Researcher: Which surface does this minibinder cover on its target, the single-stranded DNA-binding protein of Aliarcobacter skirrowii?

Target: MNKVILMGRFTKEPEIIELENGGLIAKCCLAKTKRYKKQNGEVVEDTLFIDVVAFNGLADVISKYTKKGSQILIAGELKLENWVSQDGSKKSKHIVQIDDIALLDKKEE

Starting binder: SEEELRREVAQMDEEDLRDLFFTLMFIFMIEANGGRGGHVFEFPAGEYTLERIRDELRRVIAVVRDPRLRRAMEILLERVEEEIRAQ

A model of the two together, with the target as the first chain:
Amino acid sequence: MNKVILMGRFTKEPEIIELENGGLIAKCCLAKTKRYKKQNGEVVEDTLFIDVVAFNGLADVISKYTKKGSQILIAGELKLENWVSQDGSKKSKHIVQIDDIALLDKKEE
Amino acid sequence: SEEELRREVAQMDEEDLRDLFFTLMFIFMIEANGGRGGHVFEFPAGEYTLERIRDELRRVIAVVRDPRLRRAMEILLERVEEEIRAQ
Repeated sequence: MNKVILMGRFTKEPEIIELENGGLIAKCCLAKTKRYKKQNGEVVEDTLFIDVVAFNGLADVISKYTKKGSQILIAGELKLENWVSQDGSKKSKHIVQIDDIALLDKKEE
Repeated sequence: SEEELRREVAQMDEEDLRDLFFTLMFIFMIEANGGRGGHVFEFPAGEYTLERIRDELRRVIAVVRDPRLRRAMEILLERVEEEIRAQ
């Protein structure tokens, strides 16, 4: 089983990429801040950052209904993204490929 | 385990309780729609007070099919009810 469920806020405007075949990709970064107490009573904030990717219908929803700072709940799969940087070195990072979303920000009724 | 969840929930503040509520409801909605991906949900507008969370949990517990999810919701409901009484 490979399932990630995460609630957080977009750290920036989602990047929307249109493919030549009409496909749509949305890329963004989610931040989730956790607060906890150390044994000495000090309150510490720890922030998780994770890049997320959505395709087609989900990407369309992200493009239309979210912006920097939007709170979103996602379910998806943890994946390894690979690429070659400008200097030729091979790079990789873990991302979440979104399968389901819930919109949490309510502005107006 | 159930015992571990009870300990974690007992330590949650109101914001954490609300976050857990949204997470459990999201899991419920995915499950209710067959569990295949591609779903987009929107939570109804308005403030999610502890009383609203209590009422929604009571309603959903009656229809949730997964016994583990139902039990997690029941534990959250008990904790929310305790918090309401303490206020």

Modeller: It covers a largely hydrophobic sheet face, including target Ile5, Met7, Leu73 and Ala75, and the strand from Asp99 to Leu103. The binder's second helix lies on the face, while its short strand pairs with the target's. All structures and effects on binding here come from prediction, not laboratory measurement.

Researcher: What do the binder mutations H39N and E42S do? His39 hydrogen-bonds to target Asp100 and Ile101, and Glu42 grazes Leu103.

Modeller: Predicted affinity rises, and this mutant becomes the working design. Asn39 keeps the hydrogen bonds and Ser42 still grazes Leu103, so the contacts don't explain the gain.

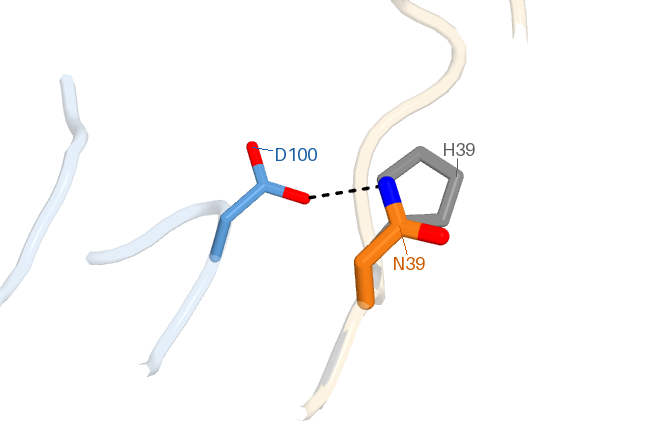
H39N beside target Asp100, with the old side chain gray, the new one orange and target residues blue. In every panel, a dashed line is a polar contact in that particular model; the text counts only contacts that most of the models share.

Researcher: What about F26Y with A45L? Phe26 nestles among target Ile5, Leu73, Ile74, Ala75 and Asp100 through Ala102; Ala45 rests on Leu104 and bonds to its backbone.

Modeller: Predicted affinity falls sharply, and no reliable binding arrangement emerges. The greasy pocket may not accommodate tyrosine's hydroxyl, or Leu45 may crowd its neighbours.

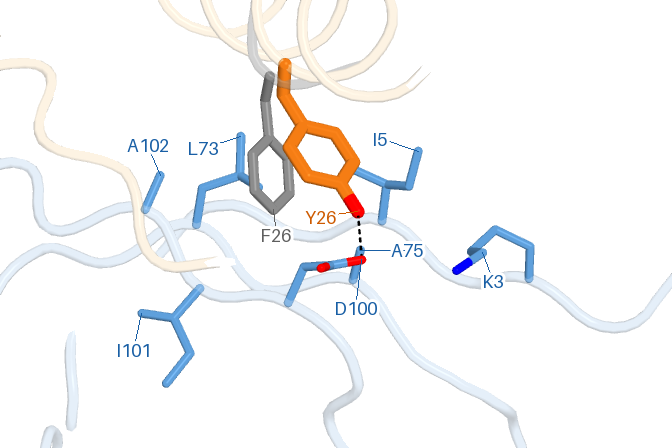
F26Y among target Lys3, Ile5, Leu73, Ala75 and Asp100 through Ala102.

Researcher: And F41W with S42E? Phe41 lies against target Ala102 and makes backbone hydrogen bonds with Ile101 and Leu103, which Ser42 brushes.

Modeller: The pair is predicted to be deleterious. Trp41 bonds to Asp100, Glu42 grazes Lys106, and both Trp41 and binder Phe43 lose their backbone bonds to Leu103. The larger ring may disturb the strand pairing.

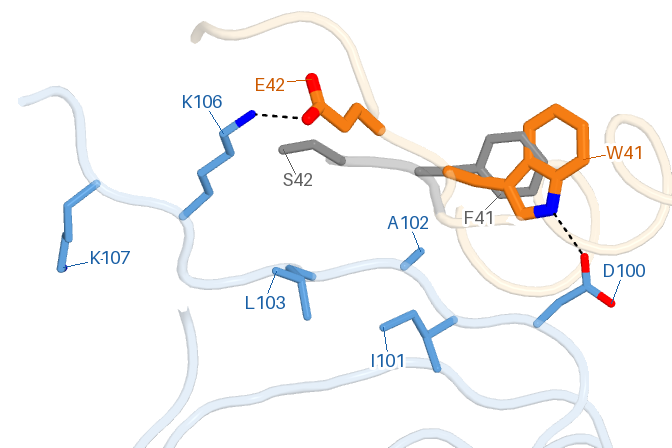
F41W and S42E with target Asp100 through Leu103, Lys106 and Lys107.

Researcher: Suppose the mutations are F41Y and F43Y. Both rings touch target Ala102, and Phe43 also contacts Leu104 and bonds to Leu103's backbone.

Modeller: Predicted affinity falls. The tyrosines keep those contacts, though binder Asn39 stops packing against Asp100. Hydroxyls may be costly to shield from water on this nonpolar surface.

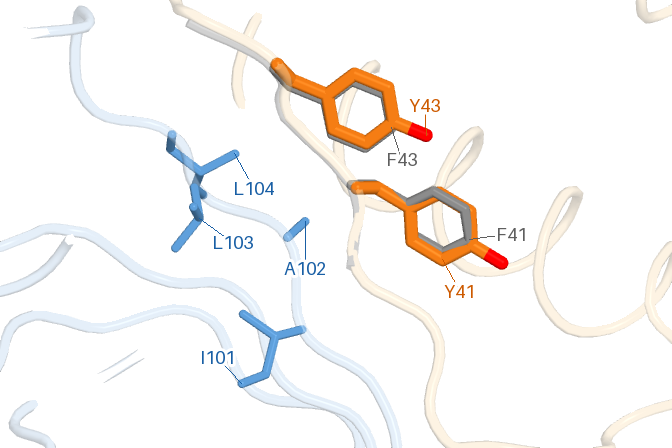
F41Y and F43Y along target Ile101 through Leu104.

Researcher: How about F41H and S42T, replacing the ring on target Ala102 and the serine near Leu103?

Modeller: This mutant is predicted to be deleterious. His41 bonds to Asp100, Thr42 makes no lasting contact, and the backbone bonds to Leu103 disappear, although binder Asn39 gains one to Asp99. The polar ring may favor Asp100 at the expense of pairing farther along.

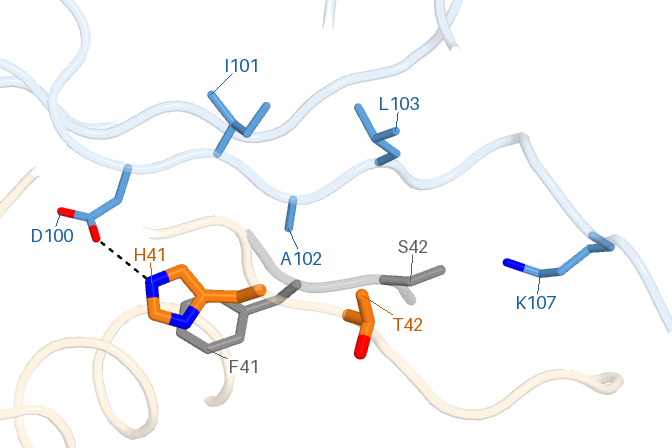
F41H and S42T with target Asp100 through Leu103 and Lys107.

Researcher: What happens with F26L and G37H? Phe26 fills its pocket, while Gly37 skims target Asp99 and Asp100.

Modeller: There is a large fall in predicted affinity. His37 leans on Asp99, and Leu26 reaches only Leu73 and Ala75. Binder Thr23 and Phe43 pick up contacts with Ile5 and Leu73 respectively, but leucine probably leaves the pocket underfilled.

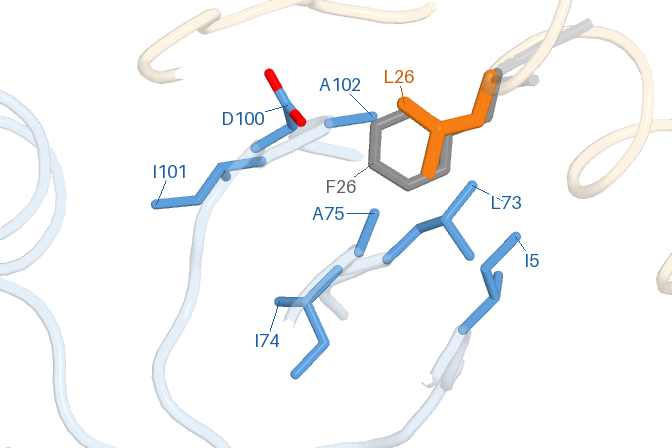
F26L with target Ile5, Leu73 through Ala75 and Asp100 through Ala102.

Researcher: And F26N with F41L, changing both the pocket ring and the ring on target Ala102?

Modeller: They are predicted to be strongly deleterious, and the binder has no dependable placement. Small, polar asparagine seems ill suited to a hydrophobic pocket, though Leu41 may contribute.

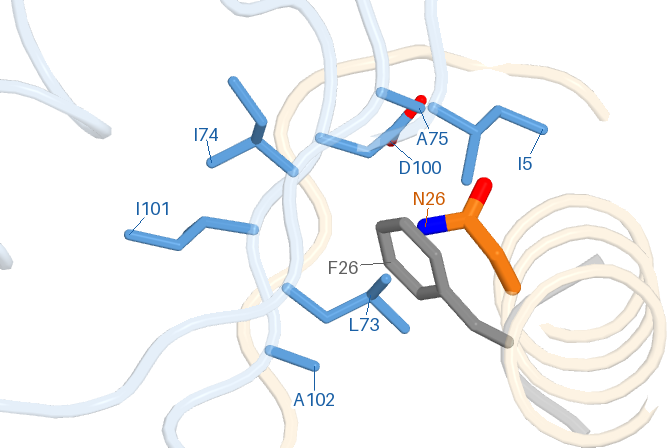
F26N with target Ile5, Leu73 through Ala75 and Asp100 through Ala102.

Researcher: Take F41A and F43E, replacing the rings over target Ala102 and Leu104.

Modeller: Predicted affinity falls steeply. The backbone bonds survive, and Ala41 still touches Ala102, but Glu43 packs only against Leu104. Strand pairing apparently needs nonpolar bulk alongside it.

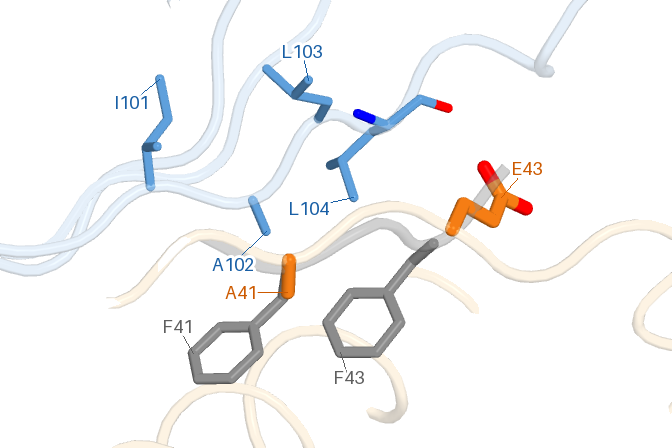
F41A and F43E along target Ile101 through Leu104.

Researcher: What of M25L and M29Q? Neither methionine, both in the second helix, steadily touches the target.

Modeller: The pair is predicted to be beneficial and joins the working design. The new residues make no steady contact either, so any benefit may be indirect, perhaps through the binder's own packing.

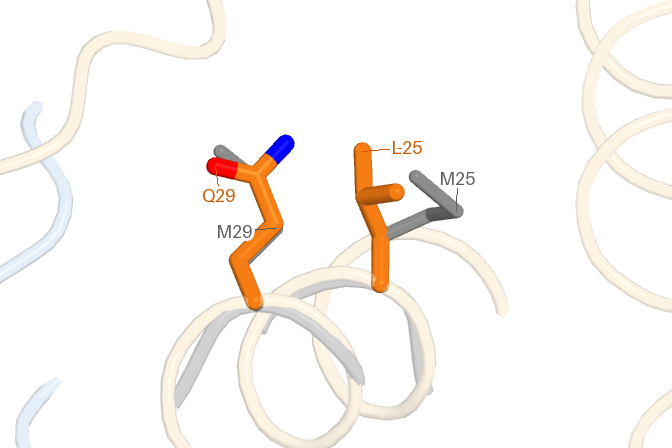
M25L and M29Q, with no target residue close enough to draw.

Researcher: Next, F22L and G46A. Phe22 rests against target Leu104, and Gly46, in a loop, has no stable contact.

Modeller: Predicted affinity rises, and both mutations are kept. Leu22 lightly touches Met7, Leu73 and Leu104, Ala46 grazes Lys106, and binder Asp19 loses its salt bridge to Lys32. Leucine may fit more easily, or alanine may stiffen the loop.

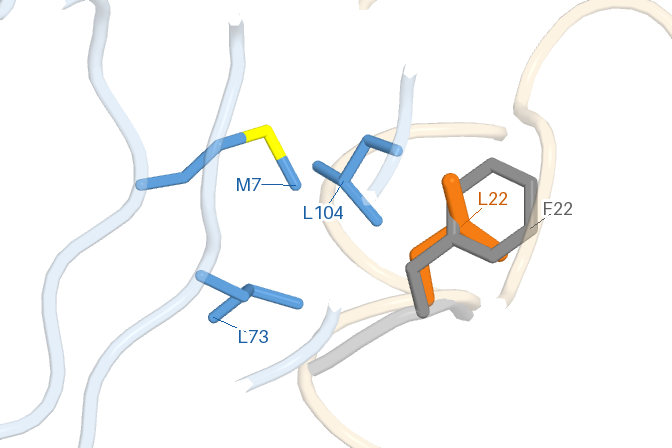
F22L near target Met7, Leu73 and Leu104.

Researcher: What do L20F and A62R do? Leu20 and Ala62, in the second and third helices, make no steady target contact.

Modeller: They are predicted to be neutral, so the working design stands. Neither replacement engages the target, which probably explains it.

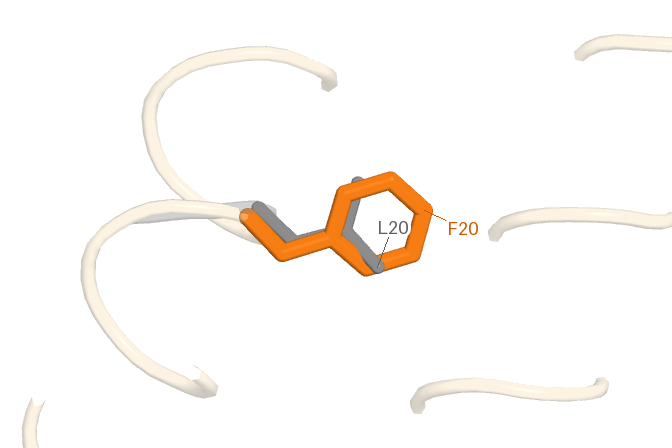
L20F, with no target residue close enough to draw.

Researcher: And I30E with F43W? Ile30 lies against target Asp100, and Phe43 against Ala102 and Leu104.

Modeller: The prediction is strongly deleterious. Glu30 forms a salt bridge with target Lys3 but sits near the similarly negative Asp100, while Trp43 loses Leu104. Repulsion, poorer packing or both could be responsible.

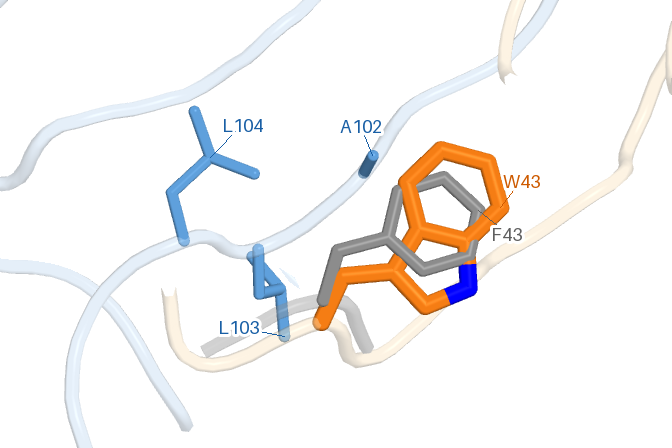
F43W beside target Ala102, Leu103 and Leu104.

Researcher: How does I27D fare with F41H? Ile27 touches target Ile5, and Phe41 covers Ala102.

Modeller: Predicted affinity falls a long way. Asp27 still touches Ile5 and gains a salt bridge to Lys3. His41 keeps the strand pairing here, but binder Gly38 loses its bond to Asp100 and Asn39 its packing there. Both mutations put polar groups against nonpolar residues, a plausible cost.

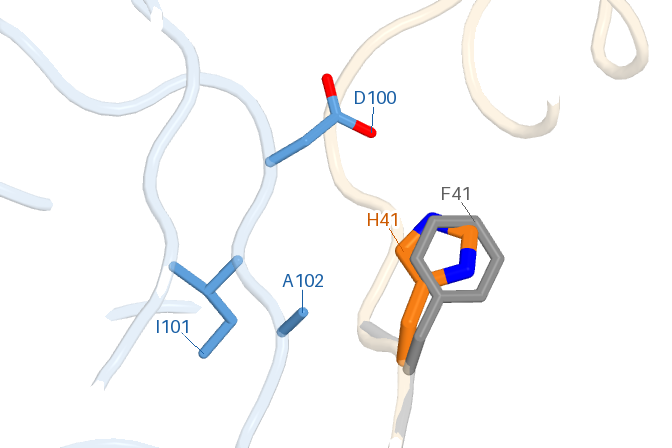
F41H beside target Asp100, Ile101 and Ala102.

Researcher: What about E51P with A62R? Both sites are in the third helix, without steady target contacts.

Modeller: Predicted affinity is essentially unchanged, and neither is adopted. The new residues also stay off the target. Proline often disrupts helices, but appears tolerated here.

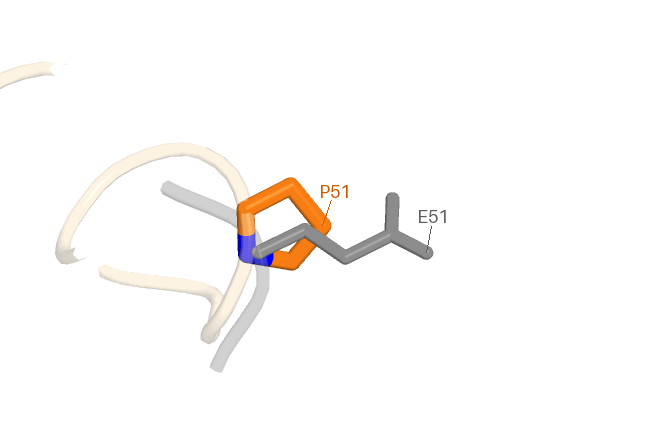
E51P, with no target residue close enough to draw.

Researcher: Consider I27K and G37A, where Ile27 meets target Ile5 and Gly37 skims Asp99 and Asp100.

Modeller: This mutant is predicted to be neutral and is not kept. Lys27 still touches Ile5, Ala37 rests on Asp99, and binder Asp19 regains its salt bridge to Lys32. Lysine's long hydrocarbon stem may stand in for isoleucine.

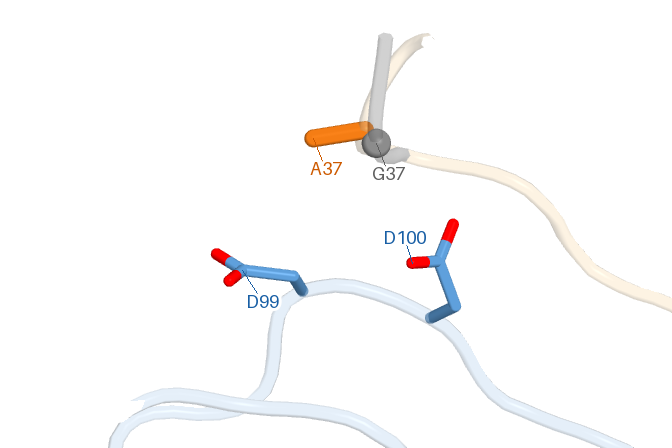
G37A beside target Asp99 and Asp100.

Researcher: And E15T with S42E? Glu15 has no steady contact, and Ser42 brushes target Leu103.

Modeller: Predicted affinity holds about level, leaving the working design as it is. Thr15 stays off the target, and Glu42 only grazes Leu103 and Lys107. That hints that tryptophan drove the predicted loss with F41W and S42E, although the background differs.

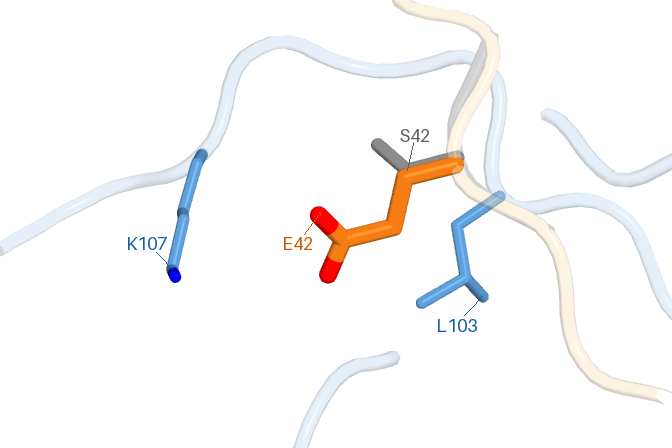
S42E near target Leu103 and Lys107.

Researcher: Which design comes out best overall?

Modeller: The one carrying F22L, M25L, M29Q, H39N, E42S and G46A, with a confidently modelled interface and predicted affinity far above the start. The mutations come in pairs, so none earns individual credit.

Final binder: SEEELRREVAQMDEEDLRDLFLTLLFIFQIEANGGRGGNVFSFPAAEYTLERIRDELRRVIAVVRDPRLRRAMEILLERVEEEIRAQ

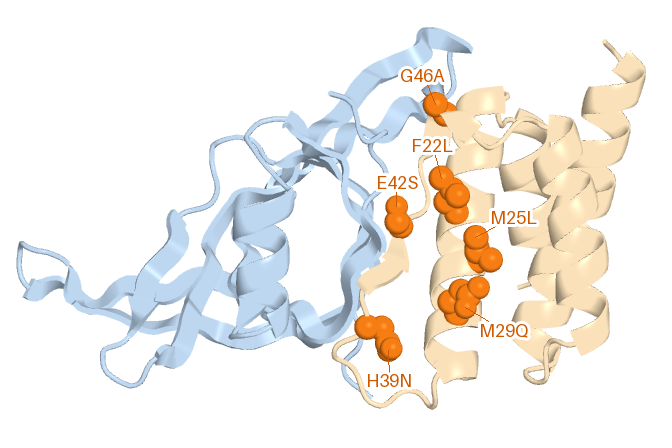
The final complex, with the target pale blue, the binder pale orange and side chains that differ from the start as orange spheres.

Researcher: So what does this target want from a binder?

Modeller: The predictions favor phenylalanine at binder position 26, filling the pocket around target Ile5, Leu73 and Ala75, and at 41 and 43, covering Ala102 and Leu104. Every mutant altering one of these rings has lower predicted affinity, though each carries two mutations. The favored design also bonds its backbone, from Gly38 to Ala45, along target Asp99 to Leu104, with Asn39 hydrogen-bonding to Asp100.

Position 27 appears to need a hydrocarbon portion against target Ile5, and isoleucine suits position 30. Leucine serves at 22, while 42 and the sampled third-helix sites look permissive. The predictions argue against making the key rings smaller, larger or more polar, and against acids at 27 or 30, even when they gain a salt bridge to target Lys3.